# Fitting a nanobody to a thioredoxin-like domain

The nanobody covers a helix of the target that displays both aromatic and charged side chains, along with the loop before it and a neighbouring strand. The target is a thioredoxin-like fold domain-containing protein from Acidobacteriota.

Target sequence: MAVSVIEILGSGCPHCYETFRVVRHVVDEAKLACRLDKVESLERMADLGVVSTPAIAFDGKVVFSGRIPKSEEVRRLLGLV

Starting nanobody: QVQLVESGGGLAKPGGSLRLSCVATGTIRRMDFAGWYRQAPGKDRELVAEISSYGSTFYADSVKGRFTISRDDAKNAVYLQMSDLKSEDTAVYYCNIFSFEEDDGYYRGRNYWGQGTRVTVSS

Folding the sequences together gives this model.
């Protein structure tokens, strides 16, 4: 499954940075061509139904929220394992 | 326009030390992540060390305990202290700065790369 855009949603706190780092490293290791965005827009988070951050969305669909994921969790979400 | 200027590479003996420096010039908003990659002949470029704007660090397993990354935000500088060098550390080392480009609550990442500094560890 080819994910085009991954959004990491949150307030820009340290947990959001670490979430971005974990996702970025997995994407880079797997050589995926998707774009990674950090999103702090409250409107975007409301549109997606995000109530707990950090959150991760694949192509506009939230797939993970509420804590920093482990690398293995990100790999599983992306279908790499 | 942003330029990354690397220095501190060179020749070292096994067990030796080198300190790599990287200074960003130009209009960079901030170093959201800063790090060092390396590429040995015939191999893919690999992440060696990375430090976030909040100070959290990442190290490749092969360099843990031997290399230390640090940053100086006032100078837009990133440093890699390399100790206990091994022949396997021979590579071109590239500075990388990752900066979020803000657009109305959306932040797109932008990578800036140095031209590389060669580290050779020979017995």
């Amino acid at each position: 499954m080819a994910v085009s855009v991954i959004e990491i949603l949150g307030s820009g706190c340290p947990h959001c940075y670490e979430t971005f780092r974990v996702v970025r490293h997995v994407v880079d290791e797997a050589k995926l061509a998707c774009r990674l965005d950090k999103v702090e827009s409250l409107e975007r988070m409301a549109d997606l139904g995000v109530v707990s951050t950090p959150a991760i969305a694949f192509d506009g669909k939230v797939v993970f929220s509420g804590r920093i994921p482990k690398s293995e969790e990100v790999r599983r979400l992306l279908g790499l394992v | 326009q942003v330029q990354l200027v690397e220095s501190g590479g060179g020749l070292a003996k096994p067990g030796g030390s080198l300190r790599l420096s990287c200074v960003a010039t130009g209009t960079i908003r901030r170093m959201d992540f800063a790090g060092w990659y390396r590429q040995a002949p015939g191999k893919d470029r690999e992440l060696v060390a990375e430090i976030s704007s909040y100070g959290s660090t990442f190290y490749a397993d092969s360099v843990k305990g031997r290399f230390t990354i640090s940053r100086d935000d006032a100078k837009n500088a990133v440093y890699l202290q390399m100790s206990d060098l091994k022949s396997e550390d021979t590579a071109v080392y590239y500075c990388n700065i990752f900066s979020f480009e803000e657009d109305d609550g959306y932040y797109r990442g932008r990578n800036y790369w140095g031209q590389g500094t060669r580290v050779t560890v020979s017995s």

All structures and effects described here come from computational predictions of the interface, not from measurement. Residues are numbered sequentially along each chain, without an antibody numbering scheme. Every mutation is in the binder, and each mutant is built from and compared with the reference, the best design so far.

## The helix face and adjoining strand

E50H/F58A/F98E appears to compromise binding severely. No reliable complex is predicted. In the reference, CDR2's E50 forms salt bridges with target R21 and R24, while F58 rests against target R21 and H25, and CDR3's F98 against target F20 and R24. Losing both charge pairing and aromatic surface could explain the result.

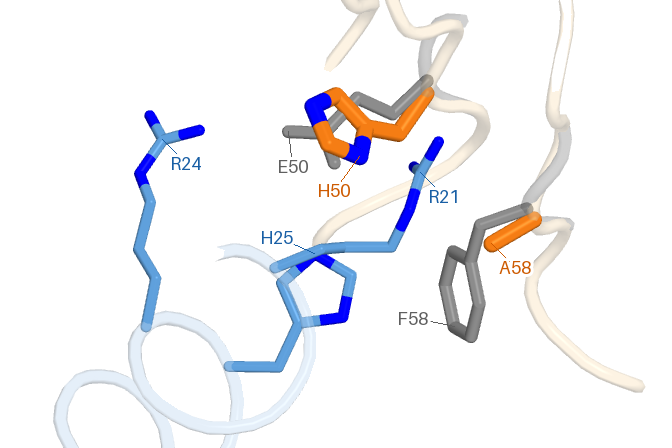
E50H and F58A overlaid on the reference pose near target R21, R24 and H25, with old side chains gray, new ones orange and target residues blue. Here and below, any dashes link polar atoms that lie close in one sampled model; the text counts only contacts that most of the models share.

Y107L/R108Y, in CDR3, is a predicted improvement on the reference. L107 keeps the backbone hydrogen bond to target K38 but gives up tyrosine's bond to target E40. R108 sat near the like-charged target R35, whereas Y108 lies against target D37. Relief of repulsion is a plausible benefit. This mutant becomes the reference.

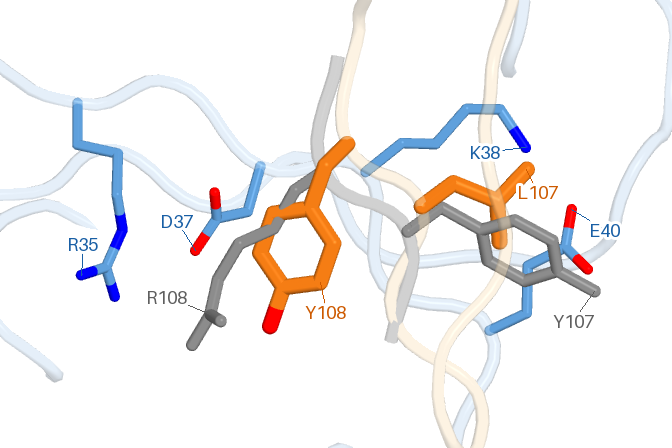
Y107L and R108Y beside target R35, D37, K38 and E40.

## The surface around target Y17

Carrying F33I, the binder is greatly impaired in predicted binding. CDR1's F33 touches target Y17, F20 and R21, and with isoleucine the model finds no dependable pose. A shorter, branched side chain may fill this space less well than a flat ring.

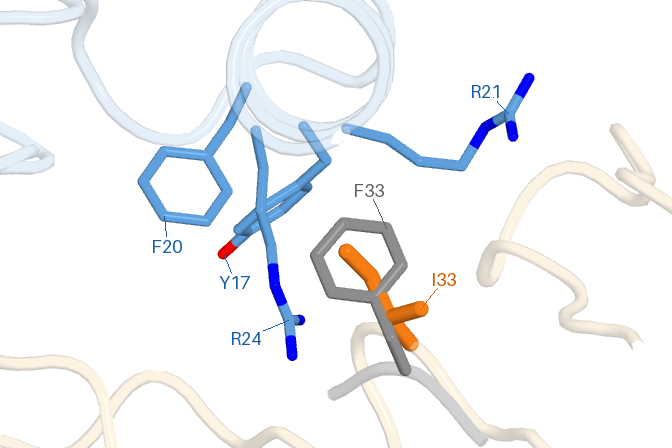
F33I near target Y17, F20, R21 and R24.

F33V/F100Y/Y106F is likely a major setback. The complex cannot be modelled with confidence. Besides shrinking F33, it adds a hydroxyl to CDR3's F100, which lies against target Y17, F20 and K38, and removes one from Y106, beside target V39 and R44. The position 33 change could suffice, leaving the others unresolved.

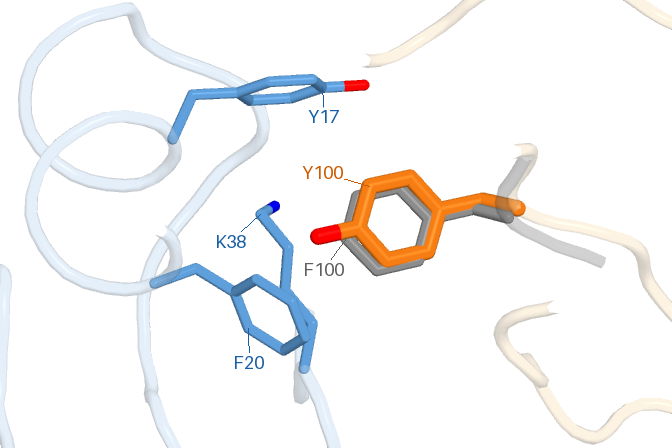
F100Y overlaid on the reference pose near target Y17, F20 and K38.

In the model, Y54W/F100S sharply weakens binding. Again, no clear pose emerges. Tryptophan enlarges the CDR2 ring that meets target P14 and Y17, while serine strips away F100's hydrophobic surface. Either crowding or a cavity could be responsible.

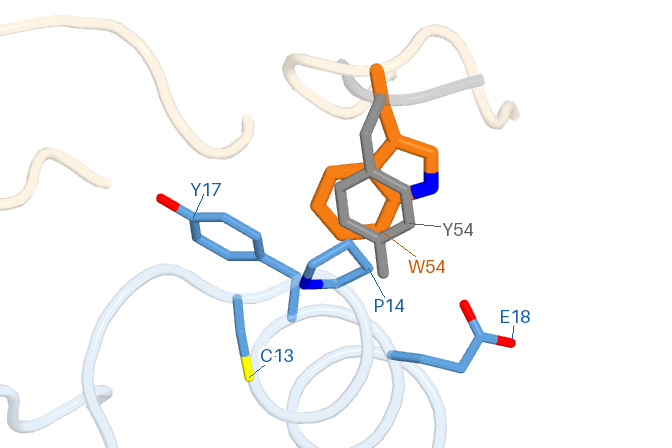
Y54W near target C13, P14, Y17 and E18.

D32W/N96H/G105S is a large predicted regression, with no trustworthy placement. All three original residues form hydrogen bonds: CDR1's D32 to target Y17, CDR3's N96 to target R24, and the G105 backbone to target E40 and S41. Larger side chains may disturb these close approaches.

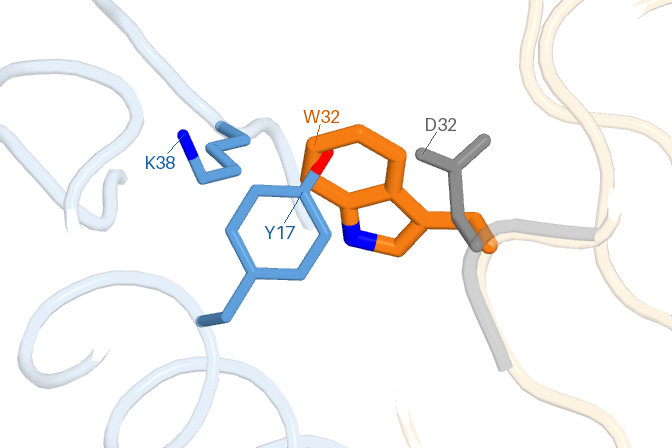
D32W overlaid on the reference pose near target Y17 and K38.

With D32P/L107G, the binder is expected to bind far less well. Proline still touches target Y17 but cannot keep the hydrogen bond. G107 only grazes the target and loses its backbone bond to target K38, perhaps because glycine loosens the loop. Further away, E50 loses its bond to target H25, suggesting a wider shift.

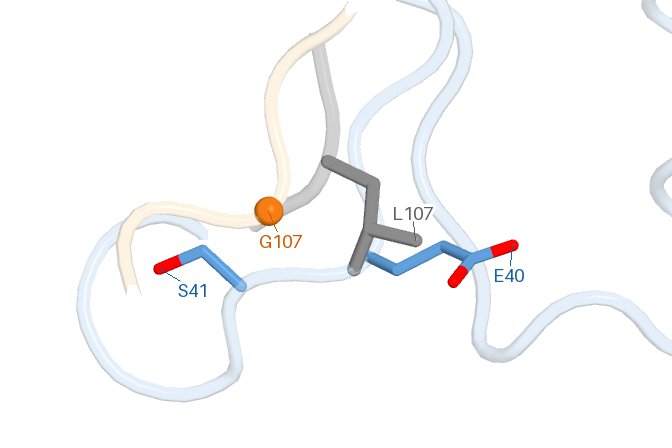
L107G near target E40 and S41, with the old binder overlaid on the new pose.

S53K, in CDR2, is likely an improvement. Serine hardly reaches target Y17, whereas lysine lies against it, and neighbouring Y54 gains contact with target G12. No salt bridge appears, so the benefit probably comes from lysine's long hydrocarbon stem. S53K is carried forward.

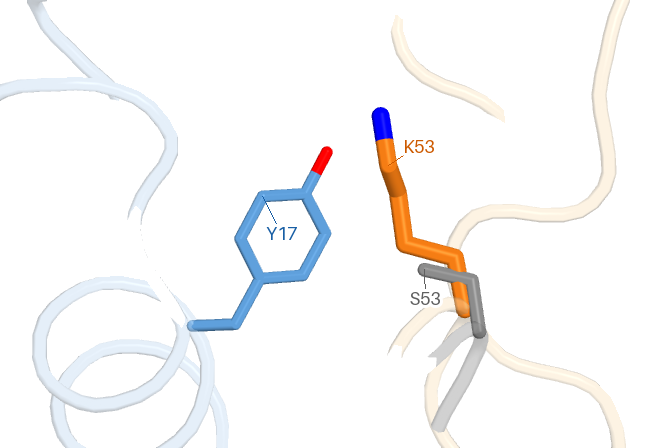
S53K beside target Y17.

## The strand edge and CDR3

Y108V appears neutral for predicted binding. Valine gives up most of the contact with target D37, while framework D44 picks up a salt bridge to target K31. The ring seems dispensable, although the reference keeps it.

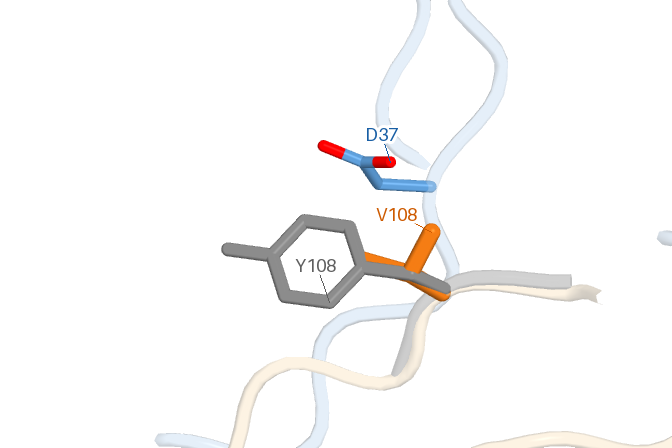
Y108V beside target D37.

F33I/Y108R is a predicted step back from the reference. Here I33 does yield a pose, touching target Y17 and F20 but not R21. R108 again approaches the positive target R35, and G105 loses its backbone bonds to target E40 and S41. Either mutation could contribute.

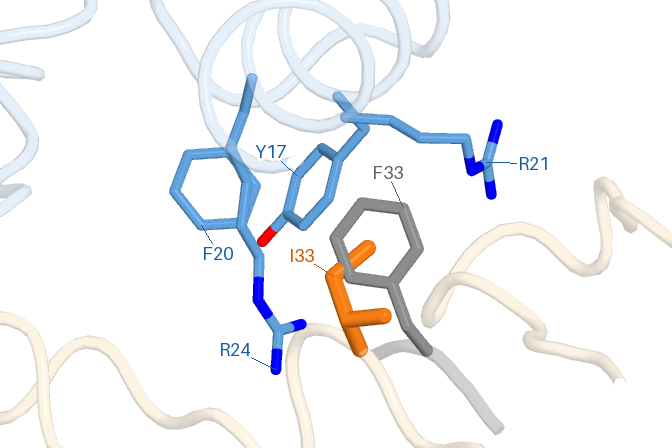
F33I near target Y17, F20, R21 and R24.

Carrying L107K, the binder has weaker computed binding. Lysine keeps the backbone bond to target K38 and adds a salt bridge to target E40. However, CDR1's R30 loses its hydrogen bond to target Y17, and Y54 and Y108 lose contact with target G12 and D37, respectively. An exposed ion pair may be too weak to repay those losses.

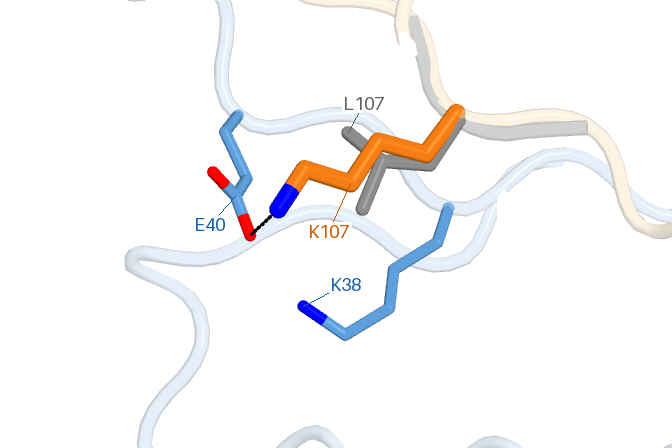
L107K beside target K38 and E40.

## The helix and the loop before it

F33S/Y54M/G105Q is likely a severe setback, leaving the complex unresolved. Serine removes F33's ring, and methionine cannot reproduce Y54's hydrogen bond to the backbone of target G12. Glutamine adds bulk where G105 meets the target backbone. Their separate costs are unknown.

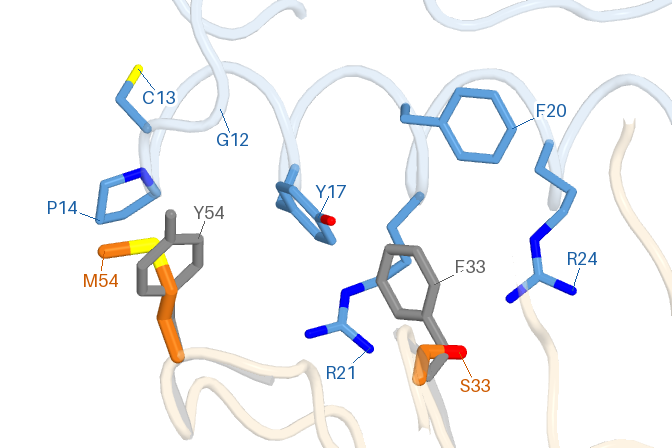
Y54M and F33S overlaid on the reference pose near target G12, C13, P14, Y17, F20, R21 and R24.

F33W/S56R appears to damage binding badly, with no credible pose predicted. Tryptophan may be too large for F33's site. CDR2's S56 hydrogen-bonds to target E18 and, through its backbone, to target R21, so arginine would bring a positive charge close to another.

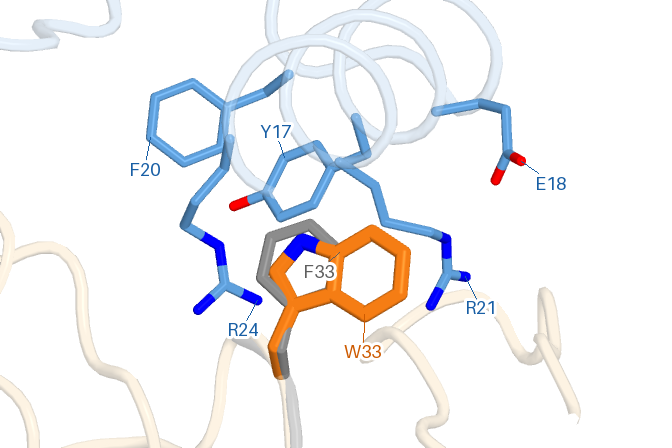
F33W overlaid on the reference pose near target Y17, E18, F20, R21 and R24.

F33Y/S56G/F100P falls far below the reference in predicted binding. The model cannot settle on a placement. Tyrosine adds only a hydroxyl, but glycine removes the side chain that bonds to target E18, and proline replaces F100's aromatic ring while constraining CDR3. Tyrosine therefore cannot be blamed alone.

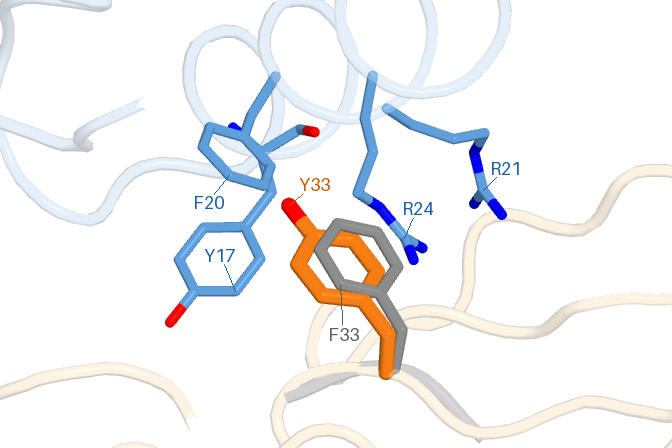
F33Y overlaid on the reference pose near target Y17, F20, R21 and R24.

## The edges of the interface

With A34L/F58I/L107Y, the binder is improved in predicted binding. Position 34, in CDR1, makes no consistent target contact with either residue. I58 retains contact with target R21 but not H25, while Y107 restores the hydrogen bond to target E40. That bond may help, though no mutant isolates it. All three mutations enter the reference.

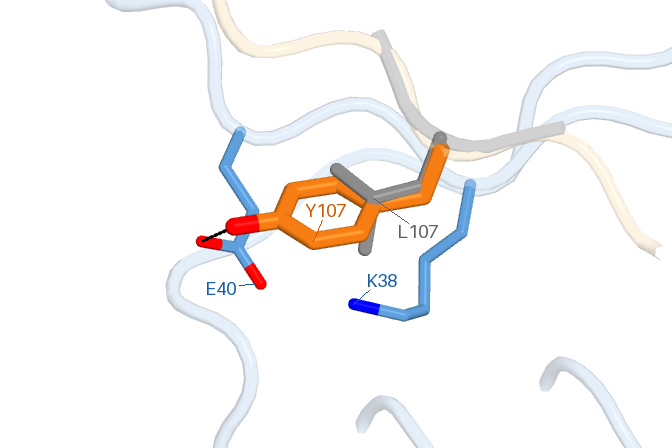
L107Y beside target K38 and E40.

R30S/Y108T/N111Q is likely a wash. R30's hydrogen bond to target Y17 disappears, as does the bond from CDR3's N111 to target R24, and T108 scarcely meets target D37. These contacts seem to add little, and the reference stands.

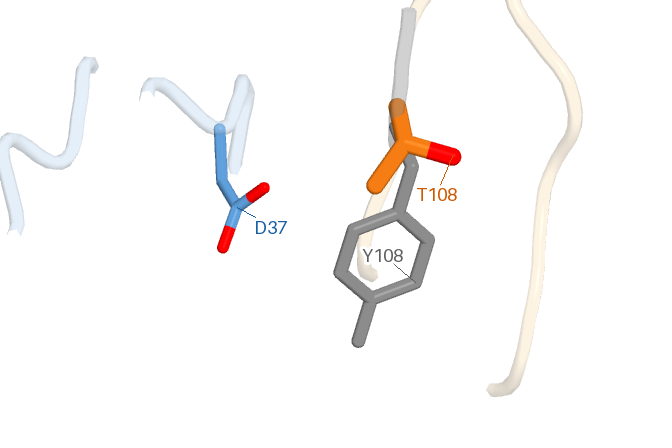
Y108T beside target D37.

## What the target asks of a binder

The best design carries A34L, S53K, F58I and R108Y, with position 107 back at tyrosine. It has a confidently modelled interface and is predicted to bind far better than the start.

Final nanobody: QVQLVESGGGLAKPGGSLRLSCVATGTIRRMDFLGWYRQAPGKDRELVAEISKYGSTIYADSVKGRFTISRDDAKNAVYLQMSDLKSEDTAVYYCNIFSFEEDDGYYYGRNYWGQGTRVTVSS

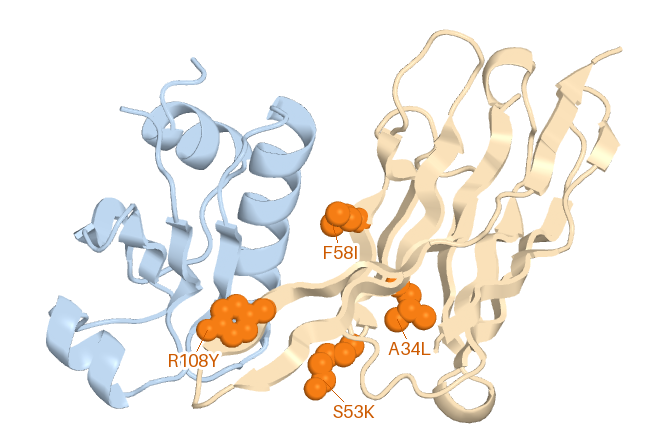
The final complex, with the target pale blue, the binder pale orange and side chains that differ from the start as orange spheres.

The predictions favor covering target Y17 and F20 with phenylalanines at binder positions 33 and 100, supported by D32, Y54, F98 and a long side chain such as lysine at 53. They also favor keeping acidic E50 opposite target R21 and R24, and small, polar S56 beside target E18. Of these positions, only 33 and 53 are tested alone, so the others are less certain.

Along the target's strand, the predictions favor preserving the backbone bonds of binder G105 and position 107, with tyrosine or leucine at 107 and an uncharged residue at 108. Binder positions 30 and 111 look tolerant. They argue against replacing F33, putting lysine or glycine at 107, or pointing a positive charge at target R35.